Substitutions in a minibinder against a PepSY domain-containing protein

The target, a PepSY domain-containing protein from the Bacteroidota/Chlorobiota group: MNTRNILSVFILTLTLCSFSIGQSQLANSQPLSSILKSVEAQKIGIIANAELDEGLWEVKVCNSGECQKLYIDPISGMEKFRKGTDREELPPADALLISTIIESLESKGTKDIKEVEFEDGLWEVKFRKSANKPKLYIDPLSGEEKASY

The starting design, an 89-residue helical minibinder: SALQAEIDDLFELAAMLARLLIPRIERKLEAGEGDPGRLRRNKAQIEEIMRSAVRLYQASPRASEAEQRRIAAALSRPVSSILDIKDDL

The two are predicted to dock like this:
Amino acid sequence: MNTRNILSVFILTLTLCSFSIGQSQLANSQPLSSILKSVEAQKIGIIANAELDEGLWEVKVCNSGECQKLYIDPISGMEKFRKGTDREELPPADALLISTIIESLESKGTKDIKEVEFEDGLWEVKFRKSANKPKLYIDPLSGEEKASY
Amino acid sequence: SALQAEIDDLFELAAMLARLLIPRIERKLEAGEGDPGRLRRNKAQIEEIMRSAVRLYQASPRASEAEQRRIAAALSRPVSSILDIKDDL
């Protein structure tokens, strides 16, 4: 019996524990905040970007100048793949977790987030085209929306 | 088996990406967006990647355990290459 096969089964079991946070969500995508929390819990670096593209959340995480992009199924929350990627601007180490910022937006009824990106010292929150909403700019330390010009 | 399940998952991801990206590249070519030479090369590259991945996938059910490990490792390259093209679109 190959012990690697047993470990693979247990790794899948660990990812299934994340589904217990709510009612049945098998037909619906998980909230972006839940996806971000699961990545943050891995303790592999600071999230710089998350974008929903071609049916996958693409989450960029950087540690000590090395960045990875994680490809996550929005329905199951399971990571399908990861690969190395280019460096990105990062929020300050003492900033709020991006999952906290996004959870706050979601609790106020914000829907249809397509991308969050740290750029020019602020979080940019972009929406699906069909939502017809302007970007939000959010201060990483306070979590407050900033006026844009 | 666990190895065959991993091979199935990698192949299905590559196939899903190819089915989404090839029409996206074709729409960009029709719209005159981007460099048409690069887009045609990207499309051809995805098509060649998938032909290779299909051969690996078709061989996998009859492969020994050691060969299945090699196939799973080899299929990671097609997935990564297609994702690199996607990231650059």
């Amino acid at each position: 019996m190959n012990t690697r096969n047993i470990l693979s089964v247990f790794i899948l079991t660990l990812t299934l524990c994340s589904f217990s946070i709510g009612q049945s969500q098998l037909a619906n995508s998980q909230p972006l905040s839940s996806i971000l929390k699961s990545v943050e819990a891995q303790k592999i670096g600071i999230i710089a970007n998350a974008e929903l593209d071609e049916g996958l959340w693409e989450v960029k995480v950087c540690n000590s100048g090395e960045c990875q992009k994680l490809y996550i199924d929005p329905i199951s929350g399971m990571e399908k793949f990861r690969k190395g990627t280019d460096r990105e601007e990062l929020p300050p180490a003492d900033a709020l977790l991006i999952s906290t910022i996004i959870e706050s937006l979601e609790s106020k009824g914000t829907k249809d987030i397509k991308e969050v990106e740290f750029e020019d010292g602020l979080w940019e929150v972009k929406f699906r085209k069909s939502a017809n909403k302007p970007k939000l700019y959010i201060d990483p330390l306070s979590g407050e929306e900033k006026a844009s010009y | 088996s666990a190895l065959q399940a991993e091979i199935d998952d990698l192949f299905e991801l590559a196939a899903m990406l190819a089915r989404l990206l090839i029409p996206r590249i074709e729409r960009k070519l029709e719209a005159g967006e981007g460099d048409p030479g690069r887009l045609r090369r990207n499309k051809a590259q995805i098509e060649e990647i998938m032909r290779s991945a299909v051969r690996l996938y078709q061989a996998s059910p009859r492969a020994s355990e050691a060969e299945q490990r090699r196939i799973a490792a080899a299929l990671s390259r097609p997935v990564s290459s297609i994702l690199d093209i996607k990231d650059d679109l």

The site pairs a hydrophobic patch with charged surroundings. The target's strands present L56, Y71 and F81, along with acidic D53 and E58 and basic K69, K80 and K83, while its E54 lies in a loop. The binder meets this surface with its first and third helices. All structures and binding effects described here come from computation, not from laboratory measurement. Each round is compared with the parent, meaning the best design so far.

1. D9S and L20N go into the binder's first helix, and the predicted change in binding is an increase. D9 had no steady contact, while S9 just grazes the target's K80. N20 lies against the target's E54 as L20 did, and the binder's L21 now joins it. A polar amide may suit this acidic neighbor better than leucine, but neither substitution is tested alone. Both are carried forward.

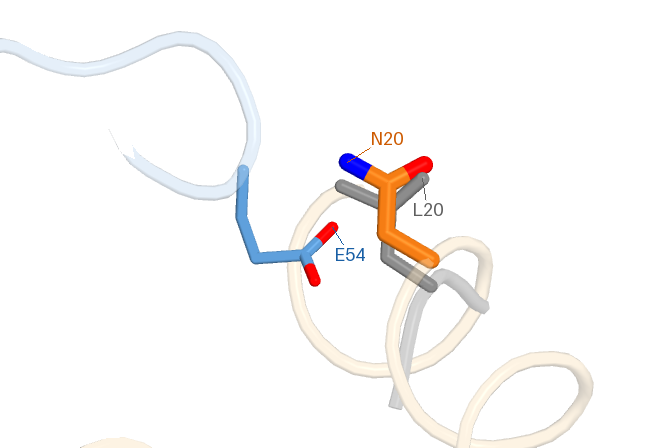
L20N beside the target's E54, with the old side chain in gray, the new one in orange and target residues in blue. In every panel, a dashed line is a polar contact in that particular model; the text goes by what most predictions agree on, which may be fewer bonds.

2. The L83S variant, changed in the third helix, is predicted to perform far worse than the parent. L83 rests against the target's Y71, F81 and K83, and with serine the binder has no reliable placement. A small polar side chain presumably cannot cover the two aromatic rings as leucine does. The parent stays.

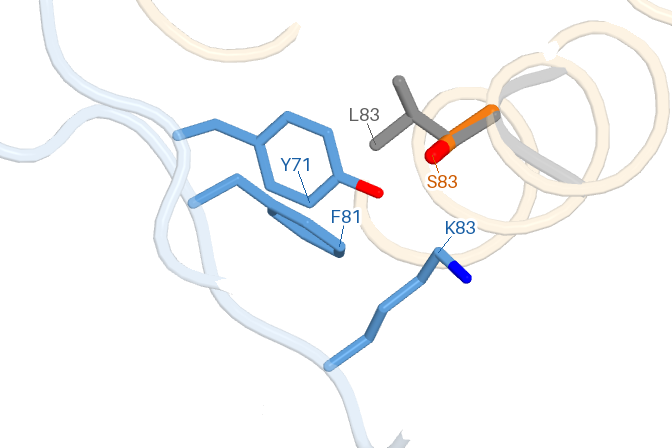
L83S laid onto the parent's pose, with the target's Y71, F81 and K83.

3. V79M with K86R, both in the third helix, probably makes a much worse binder, according to the prediction. In the parent, V79 touches the target's F81, and K86 lies against E54 while forming salt bridges with D53 and E58. The variant finds no dependable pose. Arginine keeps the charge and methionine stays hydrophobic, so size or shape may be at fault at either position. Neither is kept.

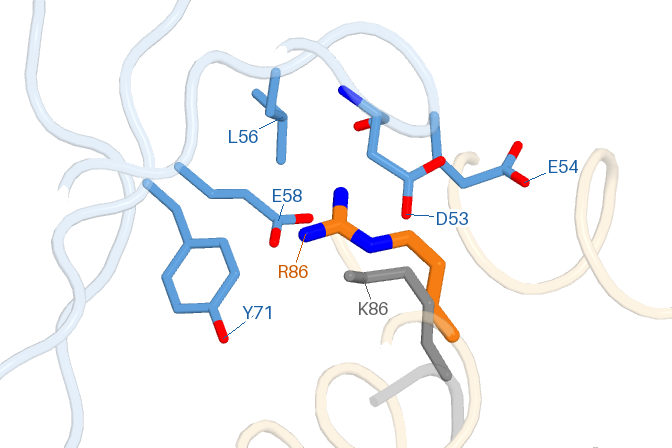
K86R laid onto the parent's pose, with the target's D53, E54, L56, E58 and Y71.

4. After D84F in the third helix, predicted binding is weaker. D84 forms a salt bridge with the target's K83, whereas phenylalanine finds no lasting partner. The pose shifts: the binder's R19 reaches target L14 and S18, and N20 hydrogen-bonds to the E54 backbone, but S80 leaves F81. The gains apparently do not repay the losses, and the parent stands.

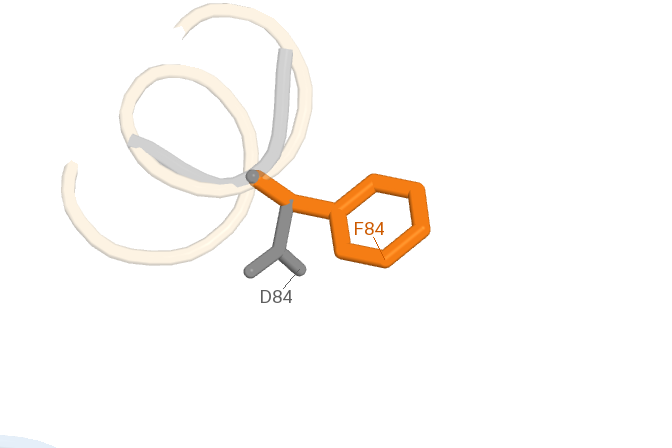
D84F with the old binder laid onto the new pose and no target residue close enough to draw.

5. With D84W, modelled binding worsens. Tryptophan only brushes the target's K83 and G84, with no charge to replace the salt bridge. The binder again moves, bringing R19 to target L14 and N20 to the E54 backbone, while its L10 loses F81. The larger ring seems to have little to rest on, and it is discarded.

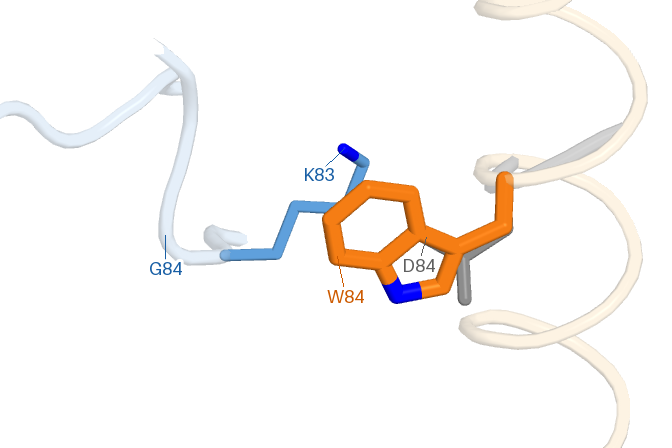
D84W near the target's K83 and G84, with the old binder laid onto the new pose.

6. Against the parent, N20M with D84E is predicted to leave a poorer binder. M20 keeps the contact with target E54 and adds I21, and the shifted pose puts the binder's R19 on L14. E84 is still acidic, yet it does not hold the target's K83. Aspartate's shorter reach may matter, although N20M could share the blame. Both are dropped.

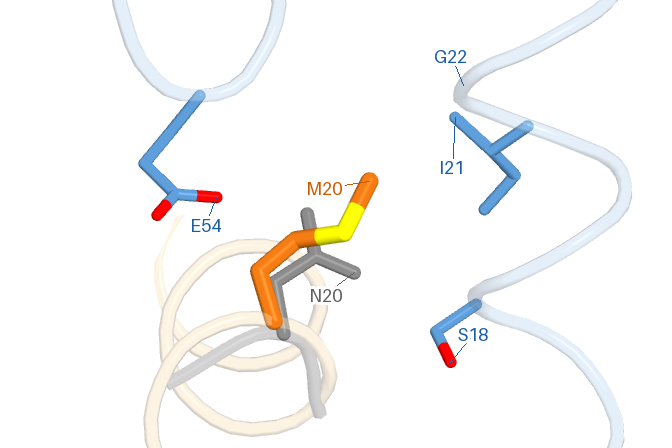
N20M among the target's S18, I21, G22 and E54, with the old binder laid onto the new pose.

7. For D84Y, the computed change in binding is a decrease. Tyrosine gives up the salt bridge and makes only glancing contact with the target's K83 and G84. The same shift brings the binder's R19 to L14 and N20 to the E54 backbone. The aromatic substitutions all lose the charge pair, a likely common cause, and D84 stays.

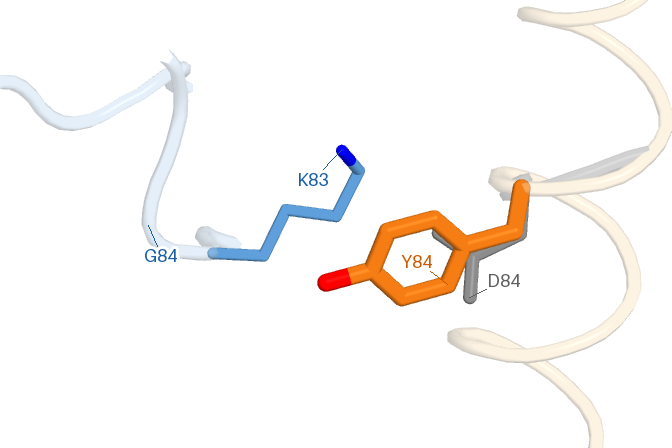
D84Y near the target's K83 and G84, with the old binder laid onto the new pose.

8. The variant combining D84S and D87T in the third helix is expected to perform worse than the parent. S84 keeps a hydrogen bond to the target's K83. T87 escapes the like charge of target E58, but loses the salt bridges D87 made with K69 and K83. Removing two acids that face lysines plausibly costs more than it relieves, so the parent is retained.

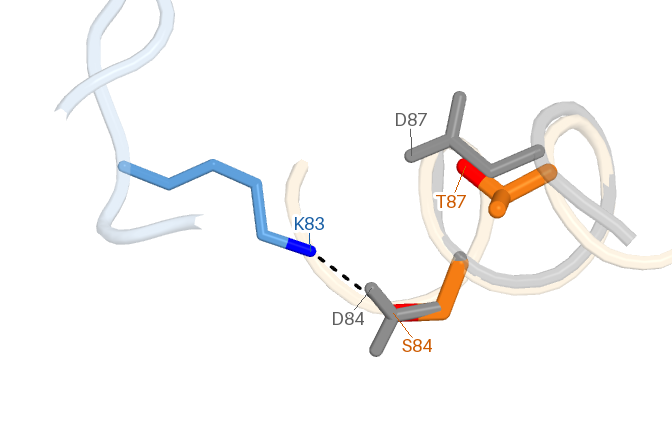
D84S and D87T with the target's K83, the old binder laid onto the new pose.

9. K86H is predicted to give a much worse binder. The salt bridges from K86 to the target's D53 and E58 seem to outweigh its closeness to the like-charged K69. Histidine is shorter and mostly neutral, and the variant cannot be placed with confidence. Together with round 3, this suggests that lysine's charge and shape suit this acidic cluster. K86 remains.

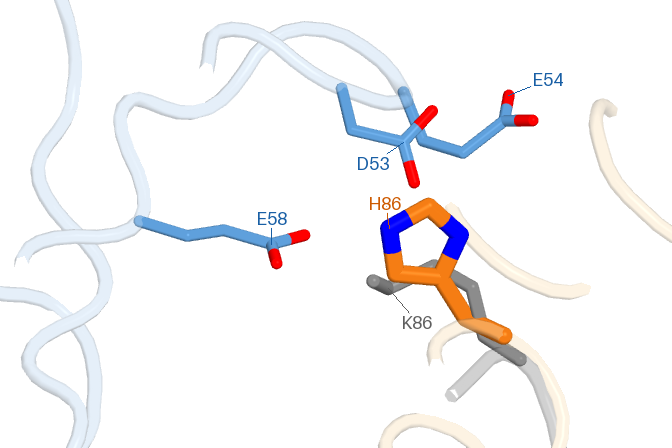
K86H laid onto the parent's pose, with the target's D53, E54 and E58.

10. Computed binding after D84R is far weaker. The substitution puts a positive charge where aspartate paired with the target's K83, and no convincing complex emerges. Repulsion on top of the lost salt bridge would explain why this fares worse than the other replacements at this position. The parent is unchanged.

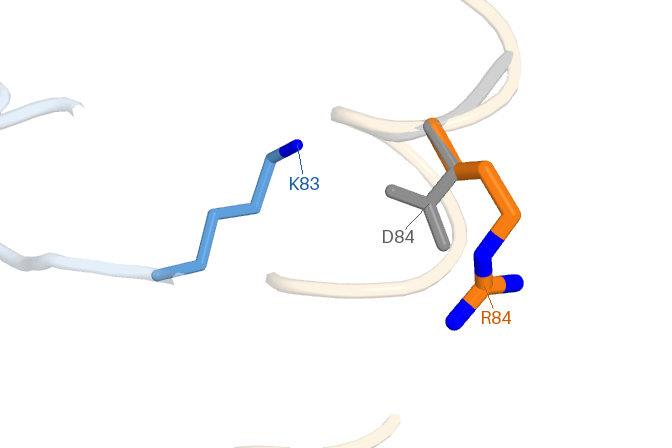
D84R laid onto the parent's pose, with the target's K83.

11. With P78F in the third helix, predicted binding improves. Neither residue has a steady contact with the target, but the pose shifts, with the binder's R19 meeting L14 and N20 bonding to the E54 backbone. Those contacts also appeared in losing variants, so they do not explain the gain alone. Proline disrupts helical hydrogen bonding, and removing it may steady the helix that carries L83, D84 and K86. F78 joins the parent.

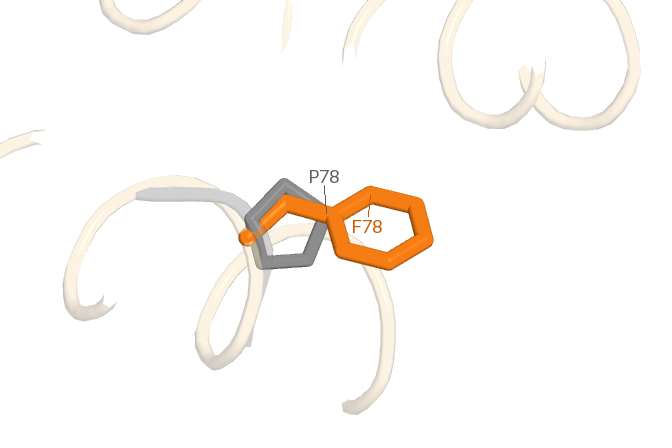
P78F with the old binder laid onto the new pose and no target residue close enough to draw.

12. N20F with L83I is predicted to leave binding about unchanged. F20 lies against the target's E54 without asparagine's backbone hydrogen bond, and the binder's L21 loses E54. I83 keeps all of leucine's partners, Y71, F81 and K83. The binder's S80 gains a hydrogen bond to target K83, and D87 is no longer near E58. Isoleucine appears tolerable, though the two effects could offset each other. Neither is adopted.

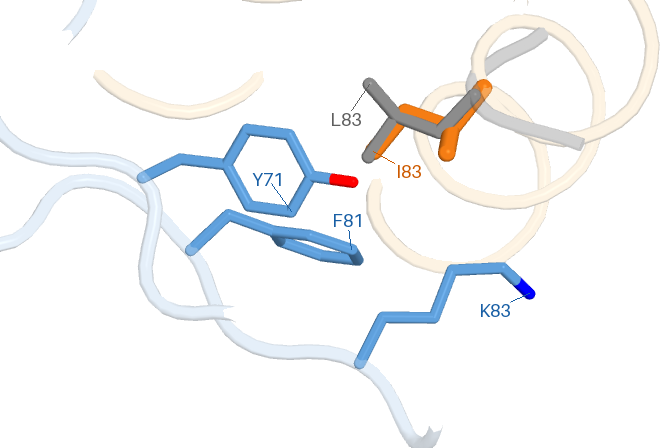
L83I with the target's Y71, F81 and K83.

13. For M16Y in the first helix, the predicted change in binding is an increase. M16 touched the target's L56, while Y16 lies against E54 and hydrogen-bonds to its backbone. As the pose shifts, the binder's N20 lets go of E54 and R19 leaves L14. Tyrosine offers a packing surface and a hydrogen-bond donor in one side chain, which may grip this loop better. Y16 is carried forward.

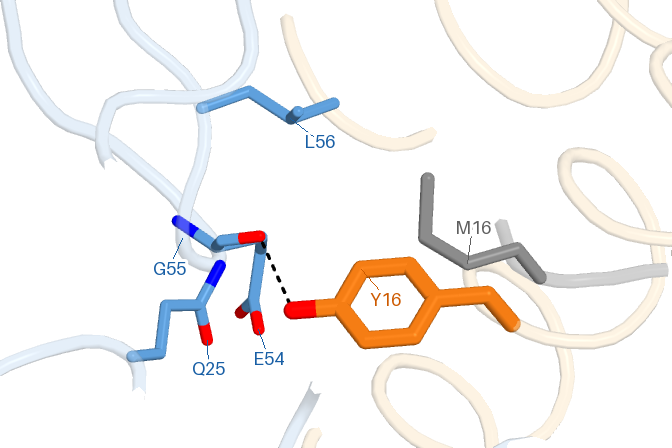
M16Y with the target's Q25, E54, G55 and L56.

14. The E26S variant, changed in the first helix, performs on par with the parent in the model. Neither glutamate nor serine makes a lasting contact with the target, so the lost charge probably has little bearing on the interface. The parent keeps E26.

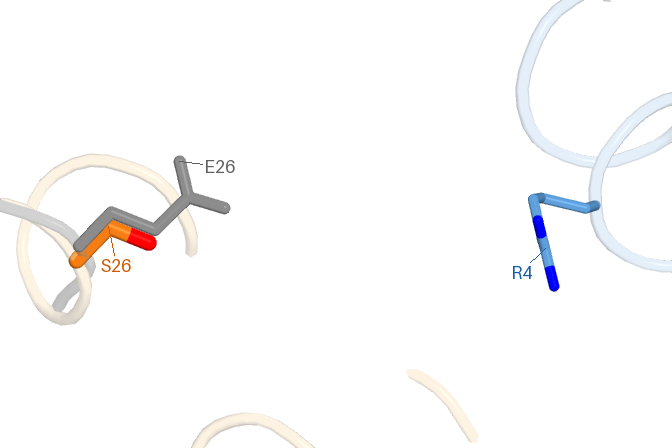
E26S with the target's R4.

15. E47R, in the second helix, is predicted to be a roughly neutral change. E47 only skims the target's R4 and L7, and arginine has no steady partner. Tolerance of a charge reversal suggests that this fringe contact contributes little. The substitution is not kept.

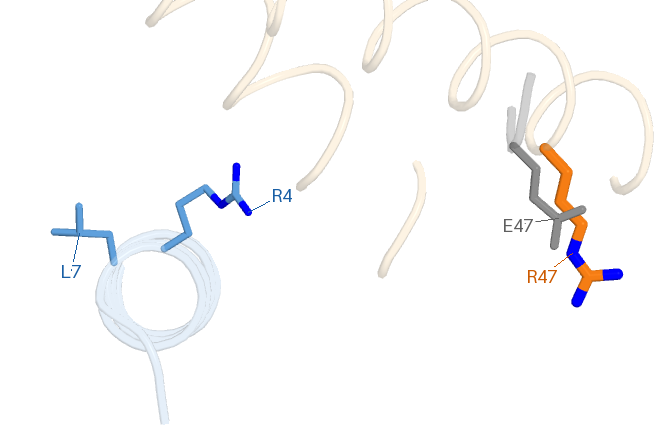
E47R with the target's R4 and L7.

16. After L10E and F11I in the first helix, modelled binding is far weaker. In the parent, L10 rests on the target's F81 and F11 on its helical L14, while the variant settles into no reliable pose. A charge against an aromatic ring is likely unfavorable, and isoleucine may cover L14 less well, but the two effects cannot be separated. Both are rejected.

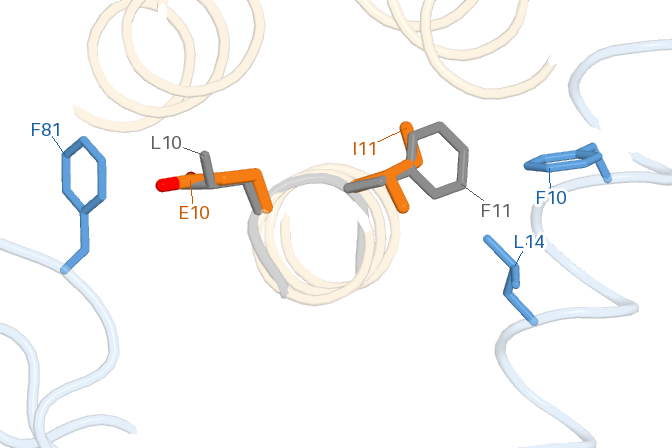
L10E and F11I laid onto the parent's pose, with the target's F10, L14 and F81.

17. With L83Y, predicted binding worsens. Tyrosine still touches the target's Y71, F81 and K83, but the pose moves and the binder's L13 loses K80. Since serine fares far worse and isoleucine seems tolerated, the position appears to favor a medium-sized aliphatic side chain. L83 stays.

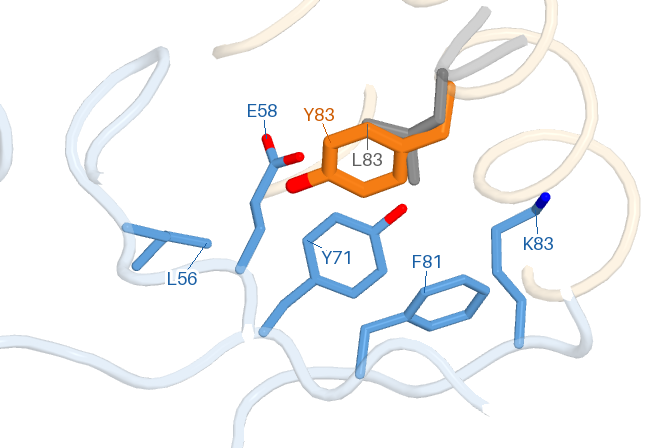
L83Y with the target's L56, E58, Y71, F81 and K83.

18. Against the parent, Y57K in the second helix and S80V in the third are predicted to leave a far poorer binder. Position 57 has no steady target contact before or after. V80 touches the target's F81 as serine did, and the binder's D87 even gains a salt bridge with K83. The contacts do not account for the drop, and neither substitution is kept.

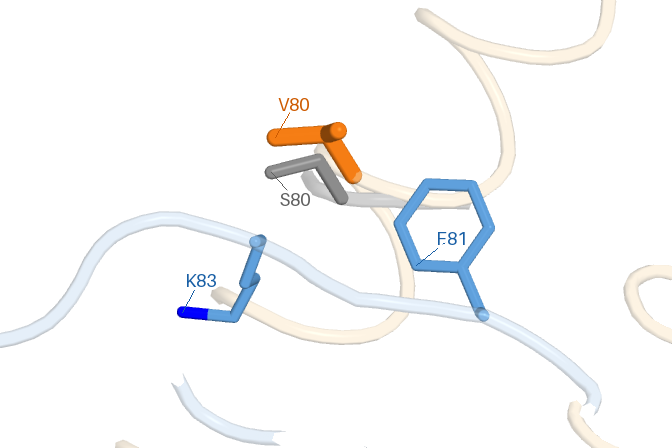
S80V with the target's F81 and K83.

19. For Y57T alone, the computed change in binding is a decrease. Neither side chain holds a steady contact with the target, so any explanation is indirect. Tyrosine may support the binder's own fold, which would also fit round 18 without clearing S80V. The parent is retained.

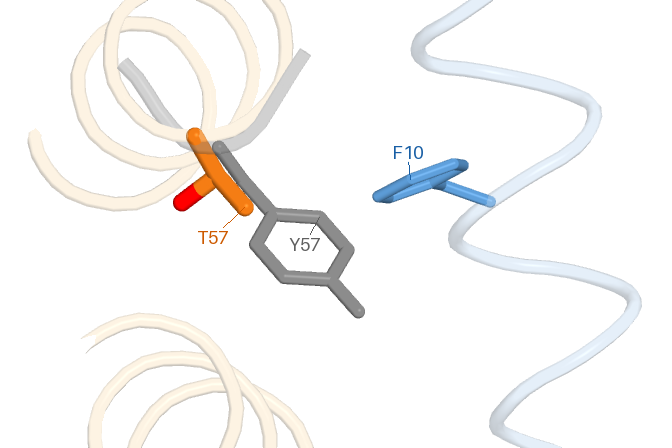
Y57T with the target's F10.

The best design is the one from round 13, carrying D9S, M16Y, L20N and P78F. It has a confidently modelled interface and is predicted to bind far better than the start.

Its sequence: SALQAEIDSLFELAAYLARNLIPRIERKLEAGEGDPGRLRRNKAQIEEIMRSAVRLYQASPRASEAEQRRIAAALSRFVSSILDIKDDL

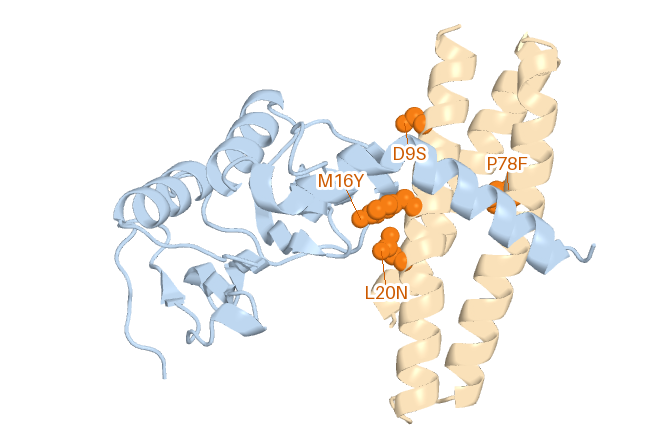
The final complex, with the target in pale blue, the binder in pale orange and side chains that differ from the start as orange spheres.

The predictions favor a binder that covers the target's F81 with L10, L13, V79, S80 and L83. Binder position 83, which also meets Y71 and K83, is best served by leucine or perhaps isoleucine, with serine and tyrosine to be avoided. The binder's F11 and V54 extend the hydrophobic contact to target L14 and F10, and R19 hydrogen-bonds to T15.

Around this patch, the predictions favor complementary charges. The binder's K86 pairs with target D53 and E58, R24 with D53 and E54, D84 with K83, and D87 with K69. Every variant that replaces D84 or K86 is predicted to bind worse, including paired substitutions that preserve the charge. At the target's E54 loop, the favored residue is a tyrosine at binder position 16 that can bond to the backbone.

Away from direct contact, the predictions prefer phenylalanine to proline at binder position 78 and favor keeping Y57, while the changes tried at 26 and 47 matter little. They argue most strongly against shrinking L83 to a polar residue, weakening the charge at 86, placing a positive charge at 84, or disturbing the hydrophobic pair at 10 and 11.